Substitutions in a minibinder against 16S rRNA aminocarboxypropyltransferase

The target is 16S rRNA aminocarboxypropyltransferase from the TACK group.

Target sequence: MQEPQDEINLYVYMAGECDPRRCTASKLVKFGLVKPIYKVKELPRKCIILNPMAVEVLSAKDREIAIARGIIAIDCSWKTAQDFFSKVRLRGIHRRLPKLIAVNPINFGNPHILSTAEALAASLYILGFTSQAQKIMSIFKWGPHFFEINKNVLEVSH

Starting binder sequence: MSKEERYVAEIKKYFNQNAPLYMRLDDAIERLRHPDKISGAQIKRDKKEAARLEKEIEKIWAKARKVVKKYYGQ

Predicted structure:
């Protein structure tokens, strides 16, 4: 059994709400960079859960949990995310991200709404997995710009 | 207005300029992933268009990077 020390498990709950050709989560799945989950009951427990309604902001203190259990992102619209977290109790460590500026072409009209890929990449960067963060964003032409534009926030949180 | 709010307001126009360019670029790249479904002439056009769009996008990002430097010195 061999586990890379520089990568952690990434899980995405696929709510099925976006156009697969433009959905960042779908592309991450296609390239084998995240593990898709299609049923809430199948989500792993005790993971870091990216939740925009969470009180606590993700920080480097969460690194050991992320290594042991991984990170879950929920692939749904912001409105659906509020609904989802109000109705579904996921057991784990809920964290929100600091304010970051989205660069994906899907949500350019609202620079505070991150794509799933951006949310995962920011999480990885904050947790010290910068090589993995760069790897998952490398499949998007706009991806590397995310780190450059948010450098001040990501480095302070790192 | 906070420093963060001023930064977002100033940088947003460059994101709005790039959004339609990324959409066109993504469409061209996706067609090129399936070359069996397009003509050789269309392959040439999509490759040329993708290169042109990438250059245009990078010019706009160069302006956005100046805004980042203005507010955060990096």
């Amino acid at each position: 059994m061999q586990e890379p020390q520089d990568e952690i498990n990434l899980y995405v709950y696929m709510a099925g709400e976006c156009d697969p050709r433009r959905c960042t989560a779908s592309k991450l799945v296609k390239f084998g960079l995240v593990k898709p989950i299609y049923k809430v009951k199948e989500l792993p427990r005790k993971c870091i859960i990216l939740n925009p309604m969470a009180v606590e902001v993700l920080s480097a203190k969460d690194r050991e949990i992320a290594i042991a259990r991984g990170i879950i992102a929920i692939d749904c619209s912001w409105k659906t995310a509020q609904d989802f977290f109000s109705k579904v109790r996921l057991r784990g460590i809920h964290r929100r991200l600091p304010k970051l500026i989205a660069v994906n072409p899907i949500n350019f009209g609202n620079p505070h709404i991150l794509s799933t890929a951006e949310a995962l990449a920011a999480s990885l960067y904050i947790l010290g997995f910068t090589s993995q963060a760069q790897k998952i964003m490398s499949i998007f032409k706009w991806g590397p710009h995310f780190f450059e534009i948010n450098k001040n926030v990501l480095e302070v949180s790192h | 207005m906070s420093k963060e709010e001023r930064y977002v307001a100033e940088i947003k126009k460059y994101f709005n300029q790039n959004a339609p360019l990324y959409m066109r670029l993504d469409d061209a790249i996706e067609r090129l992933r399936h070359p069996d479904k397009i003509s050789g002439a269309q392959i040439k056009r999509d490759k040329k268009e993708a290169a042109r769009l990438e250059k245009e996008i990078e010019k706009i990002w160069a302006k956005a990077r100046k805004v980042v430097k203005k507010y955060y010195g990096q």

All structures and binding effects described here are computed, and only experiments could confirm them.

The model suggests that I29M leaves affinity for the target about where it was. In the binder's first helix, Ile29 only grazes target Lys141, and the more flexible methionine does the same. Binder Glu30 gains a salt bridge to target Lys30 and binder Gln74 a hydrogen bond to target Asn152, without evident net benefit. The starting design remains the incumbent, the best design so far.

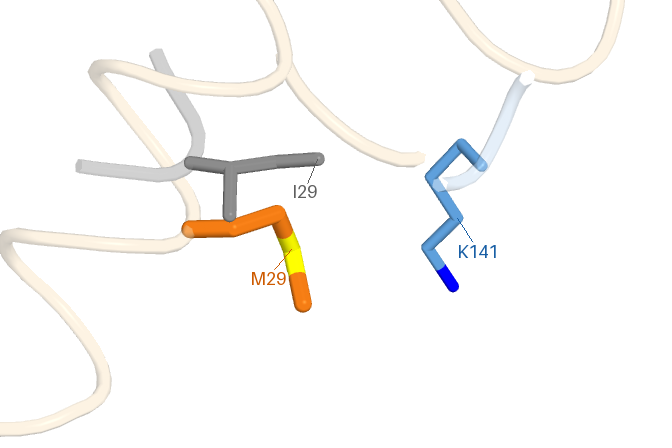
I29M beside target Lys141, with the old side chain in gray, the new one in orange and the target residue in blue. Dashes in these pictures mark polar contacts in a single prediction; some don't hold up in repeat predictions, and the text doesn't count them.

Swapped into the incumbent, Y72W is predicted to boost binding. Near the end of the binder's second helix, Tyr72 rests against target Asn152, and tryptophan keeps that partner. Its larger ring may cover the target surface more fully, although it reaches no additional residue in this design. The substitution is carried forward.

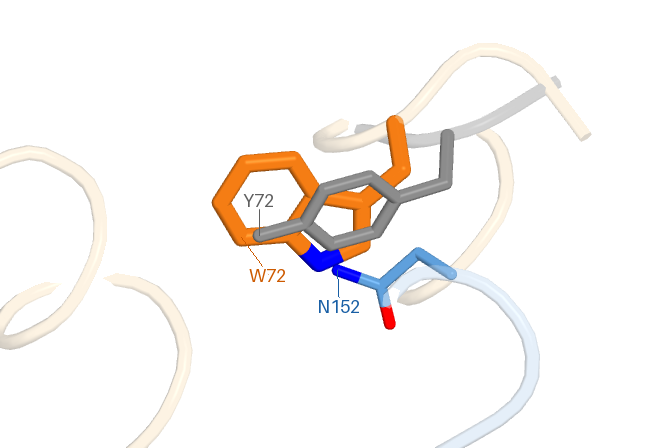
Y72W with target Asn152.

L25I seems to matter little for predicted binding. Leu25, in the binder's first helix, makes only glancing contact with target Lys141, whereas isoleucine settles against it. The closer fit of this equally sized hydrophobic residue brings no clear advantage, so leucine stays.

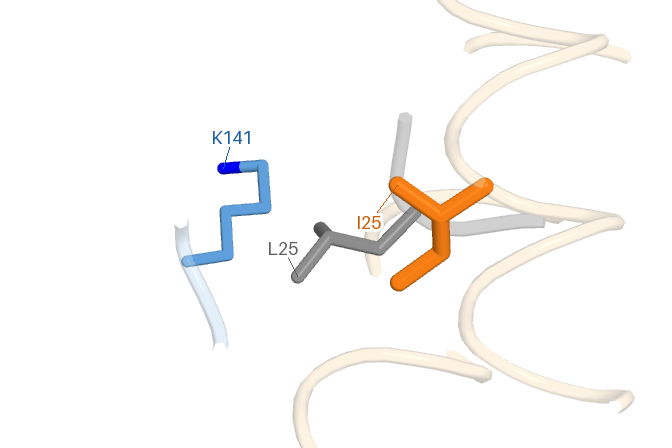
L25I with target Lys141.

In models of the complex, the Y7R variant binds less favorably than the incumbent. In the binder's first helix, Tyr7 lies against target Ile101 and hydrogen-bonds to the backbone of target Ile149. Arginine holds neither contact, and binder Trp72 also loses its packing with target Asn152. A flexible, charged side chain probably cannot replace a ring that supplies both a nonpolar face and a positioned hydroxyl. Tyrosine is retained.

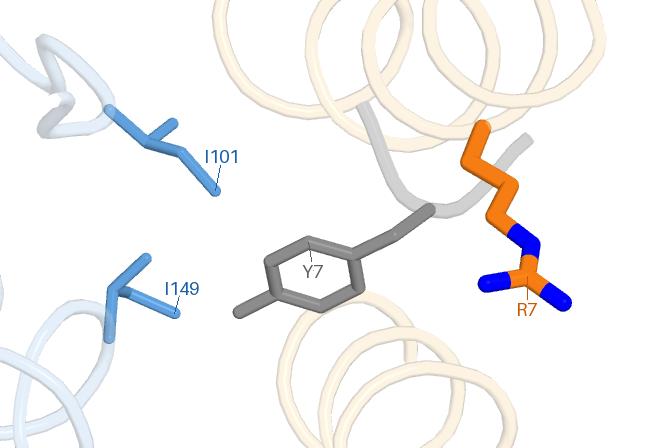
Y7R with target Ile101 and Ile149.

The model suggests that K12M raises affinity for the target. Lys12, in the binder's first helix, merely brushes target Gly109, while methionine packs against target Pro111. The gain plausibly comes from pairing an uncharged, adaptable side chain with the nonpolar proline ring. The incumbent becomes Y72W+K12M.

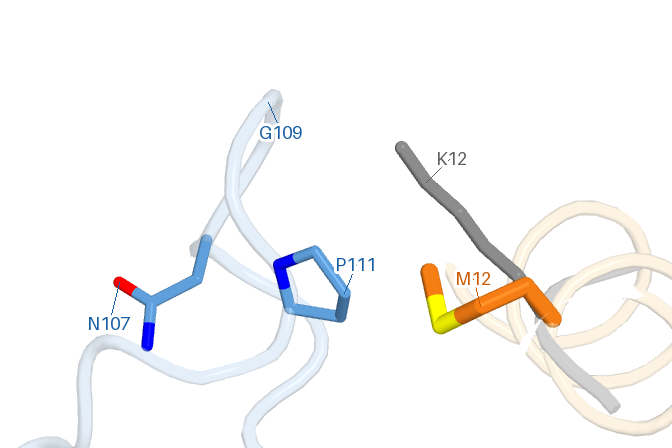
K12M with target Asn107, Gly109 and Pro111.

Introduced into this new incumbent, Y7R is predicted to impair binding severely. The binder again gives up its packing against target Ile101 and its hydrogen bond to the target Ile149 backbone, and its Trp72 again parts from target Asn152. Binder Met12 apparently cannot compensate for the missing tyrosine, and the substitution is dropped.

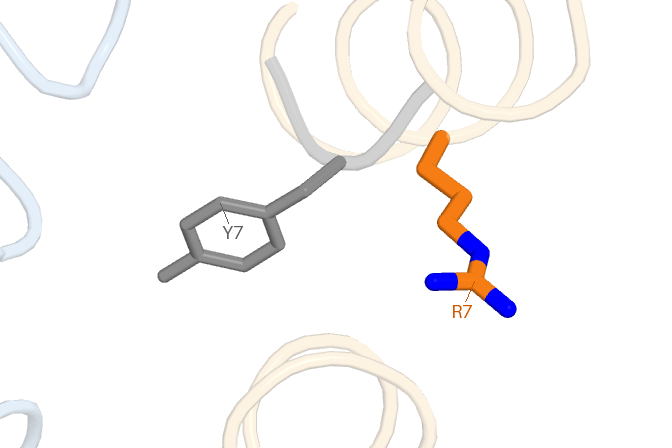
Y7R, with the previous binder superimposed on the new pose and no target residue near enough to be drawn.

Y22Q seems to hurt binding in the model. Tyr22, in the binder's first helix, contacts target Pro105, Lys141 and Trp142. Glutamine still reaches the proline and tryptophan but loses the lysine. A narrow polar amide presumably covers this patch less well than an aromatic ring, and the tyrosine stays.

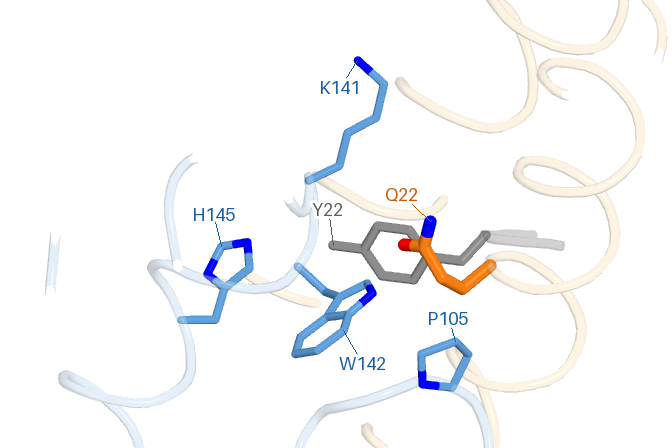
Y22Q with target Pro105, Lys141, Trp142 and His145.

In the computed complex, the V8I variant binds less favorably than the incumbent. Val8, in the binder's first helix, sits against target Ile101 and Pro111, and so does isoleucine. The extra carbon may crowd the site, but the contacts themselves do not explain the loss. Valine is kept.

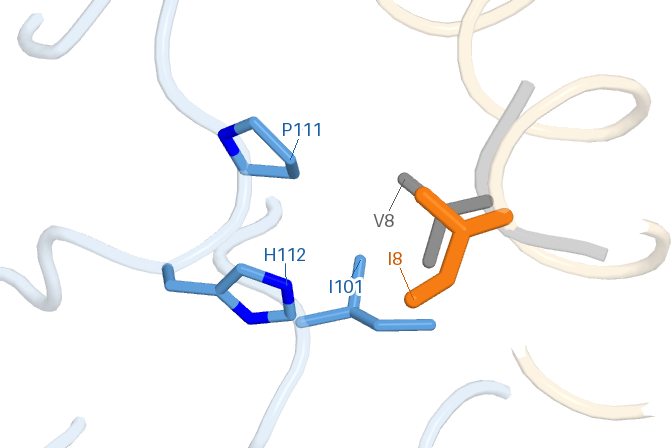
V8I with target Ile101, Pro111 and His112.

The model suggests that R65E leaves affinity far lower than before. Arg65, in the binder's second helix, packs against target Glu148, with which it also forms a salt bridge in the starting design. The glutamate variant cannot be placed reliably on the target, so its contacts are unknown. Repulsion between two neighboring carboxylates is a likely cause, and arginine is retained.

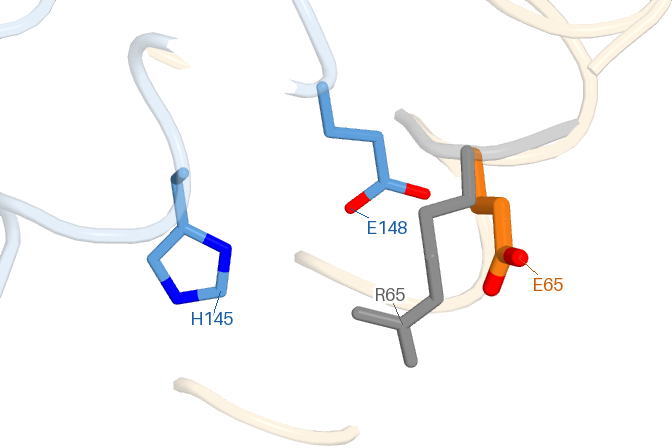
R65E superimposed on the incumbent's pose, with target His145 and Glu148.

Swapped into the incumbent, W61R is expected to weaken binding greatly. Trp61, in the binder's second helix, lies against target Val103, His145 and Ile149 and hydrogen-bonds to the histidine. With arginine, no dependable bound arrangement emerges. Arginine can donate hydrogen bonds, but its charge is probably ill suited to this largely nonpolar site. The incumbent stands.

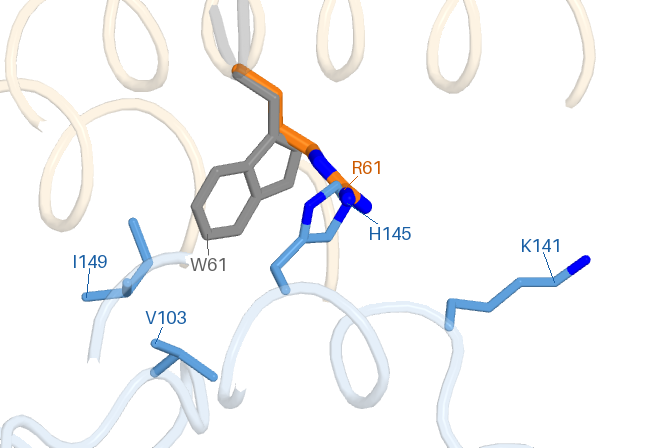
W61R superimposed on the incumbent's pose, with target Val103, Lys141, His145 and Ile149.

Y22D seems to hurt predicted binding badly. It removes the binder ring that spans target Pro105, Lys141 and Trp142, and leaves the binding geometry uncertain. Aspartate fares worse than glutamine, perhaps because it is shorter and its charge is costly to bury, even near a lysine. The substitution is not kept.

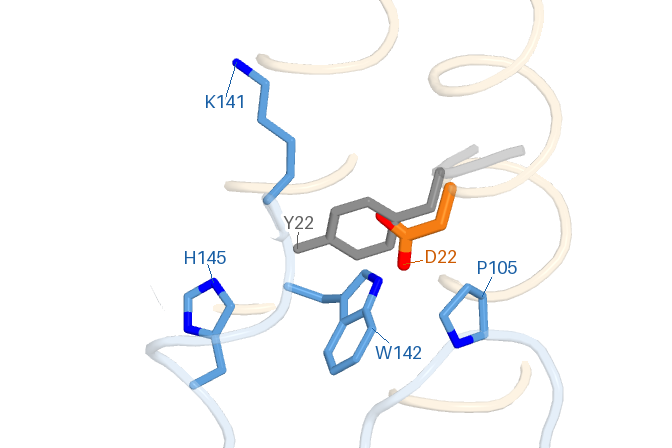
Y22D with target Pro105, Lys141, Trp142 and His145.

In models of the complex, the E54Q variant binds about as favorably as the incumbent. Glu54, in the binder's second helix, forms a salt bridge with target Lys141, whereas neutral glutamine finds no lasting partner. The bridge may therefore contribute little, as is common when water competes for both charges. Glutamate remains.

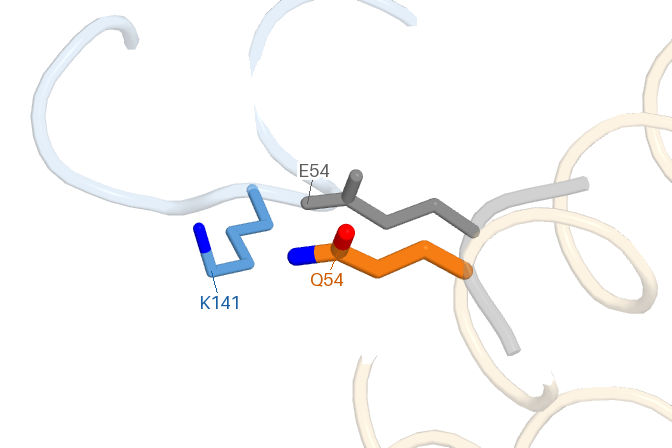
E54Q with target Lys141.

The model suggests that I11L leaves affinity essentially unchanged. Both Ile11 and its leucine replacement reach from the binder's first helix to target Ile149, so either hydrophobic shape appears adequate. A new contact between binder Met23 and target Arg22 does not tip the balance, and isoleucine stays.

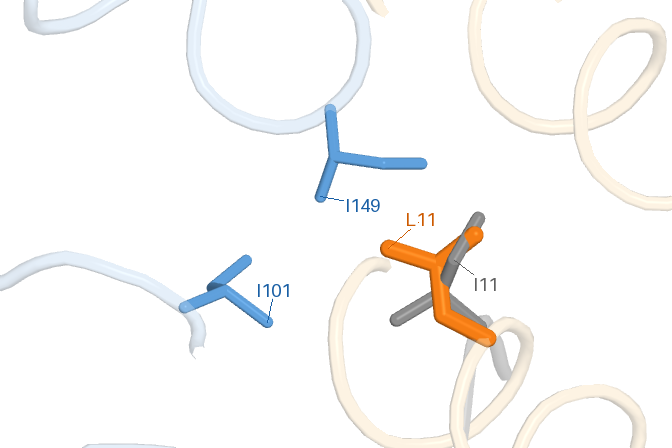
I11L with target Ile101 and Ile149.

Placed in the incumbent, D26N is not predicted to alter binding appreciably. Neither Asp26, in the binder's first helix, nor asparagine engages the target consistently. The negative charge seems dispensable here, and the incumbent is unchanged.

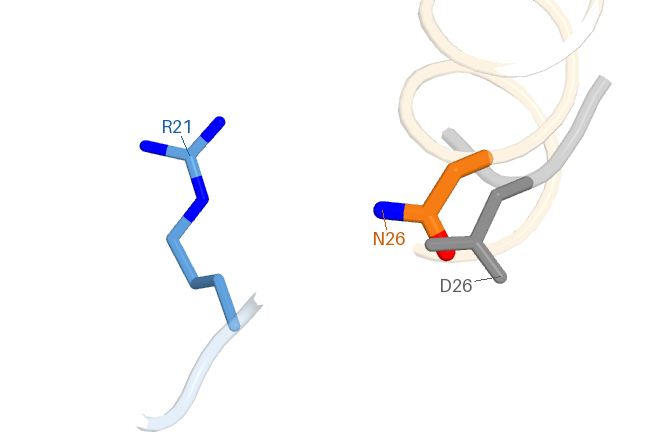
D26N with target Arg21.

R33Y seems to make little difference to computed binding. Arg33, in the binder's first helix, lies near the like-charged target Lys30 in the starting design but has no stable contact in the incumbent. Tyrosine removes the charge and just skims that lysine. Any repulsion relieved is probably small, and arginine is kept.

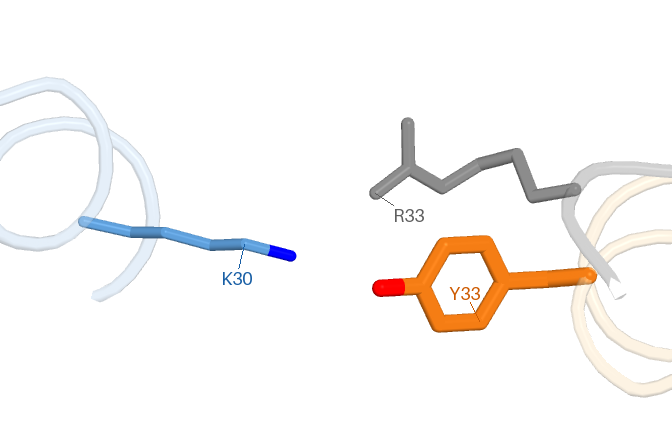
R33Y with target Lys30.

In the calculations, the W61N variant binds far less favorably than the incumbent and has no well-defined position on the target. Asparagine can form hydrogen bonds, but is probably too small and polar to span target Val103, His145 and Ile149 as binder Trp61 does. Together with the arginine result, this suggests that the broad aromatic surface matters. Tryptophan stays.

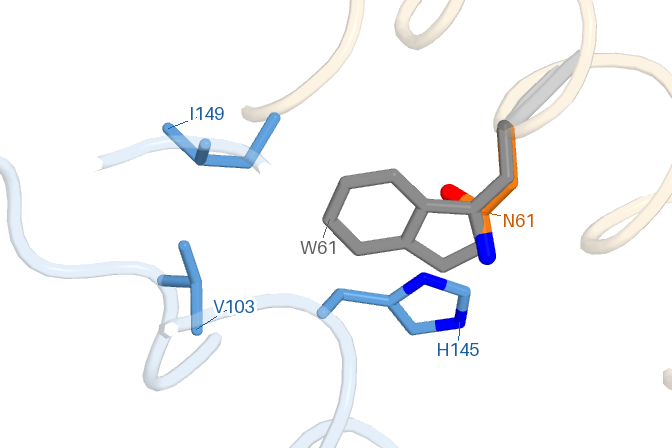
W61N superimposed on the incumbent's pose, with target Val103, His145 and Ile149.

The model suggests that D26S leaves affinity roughly where it was. Like aspartate and asparagine, serine at binder position 26 makes no persistent contact with the target, which would explain why all three perform alike. The substitution is not adopted.

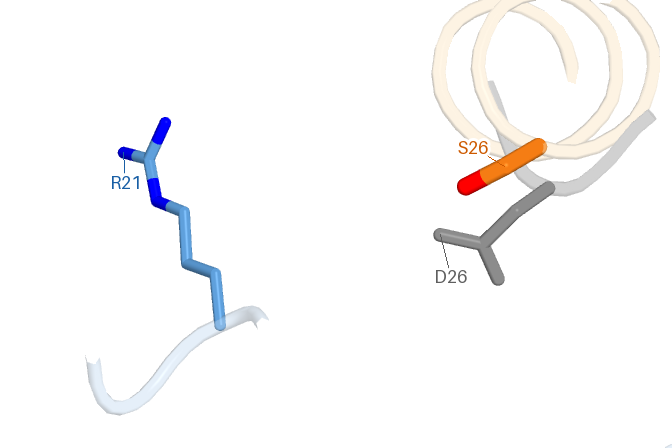
D26S with target Arg21.

Swapped into the incumbent, F15L is predicted to strengthen binding. Phe15, in the binder's first helix, touches target Ile101, Val103 and Ile149, and leucine keeps only the valine. Elsewhere, however, binder Ile11 gains packing against target Ile101, and binder Trp72 against target Lys151. The smaller side chain may let both helices settle more closely onto the target. The substitution is carried forward.

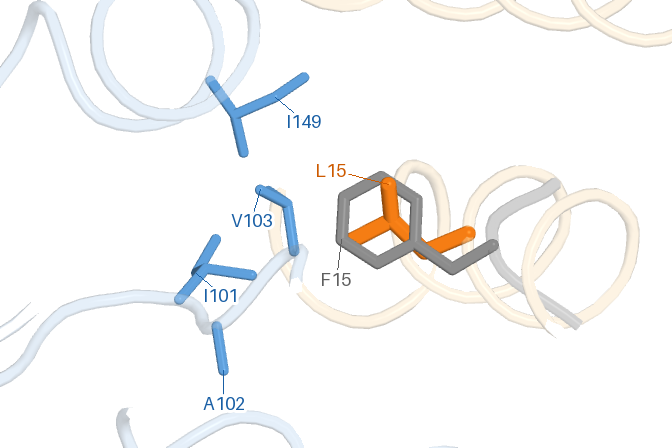
F15L with target Ile101, Ala102, Val103 and Ile149.

Applied to this incumbent, W61N again seems to hurt predicted binding severely. Here binder Trp61 packs against target His145 and Ile149 and keeps its hydrogen bond to the histidine, while the asparagine variant yields no trustworthy complex. The need for the large ring apparently persists alongside binder Leu15, and tryptophan is retained.

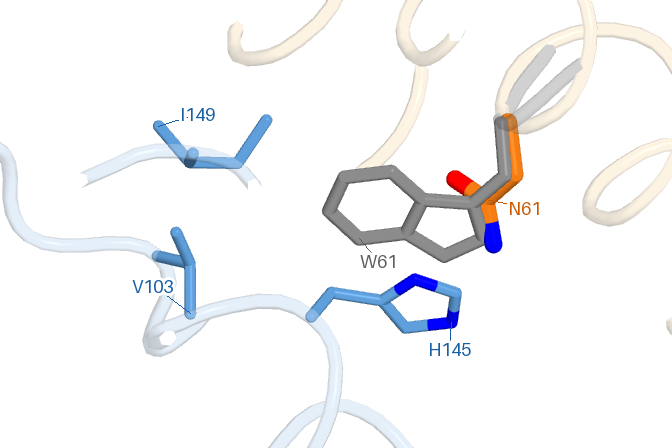
W61N superimposed on the pose of the incumbent carrying F15L, with target Val103, His145 and Ile149.

The best design overall is K12M+F15L+Y72W. It is predicted to bind far better than the starting design, and its interface is modelled with confidence.

Final binder sequence: MSKEERYVAEIMKYLNQNAPLYMRLDDAIERLRHPDKISGAQIKRDKKEAARLEKEIEKIWAKARKVVKKYWGQ

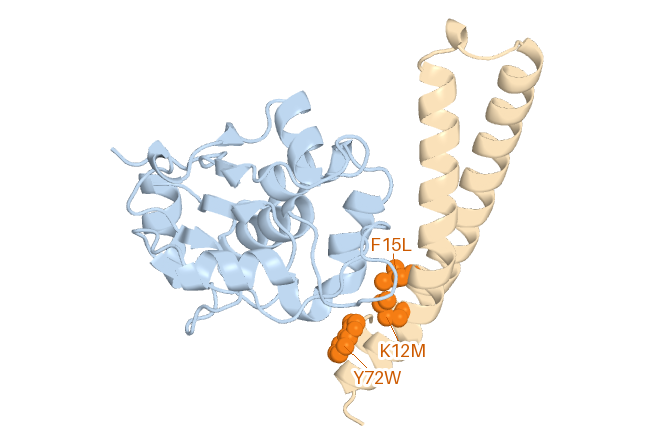
The final complex, with the target in pale blue, the binder in pale orange and the side chains introduced by K12M+F15L+Y72W as orange spheres.

The predictions favor a binder anchored by three aromatic residues. Binder Tyr7 covers target Ile101 and hydrogen-bonds to the target Ile149 backbone, binder Tyr22 spans target Pro105, Lys141 and Trp142, and binder Trp61 engages target His145 and Ile149. Binder position 65 favors arginine opposite target Glu148, and position 72 favors tryptophan over tyrosine against target Lys151 and Asn152.

Along the binder's first helix, the predictions favor moderately sized hydrophobic side chains facing target Ile101, Val103, Pro111 and Ile149: valine at binder position 8, isoleucine or leucine at 11, methionine at 12 and leucine at 15. The substitutions tried at binder positions 25, 26, 29, 33 and 54 have little computed effect, even where a salt bridge is lost. The changes to avoid in the binder, by these predictions, are charged or small polar replacements for the aromatic anchors, a negative charge at position 65, and extra bulk at positions 8 and 15.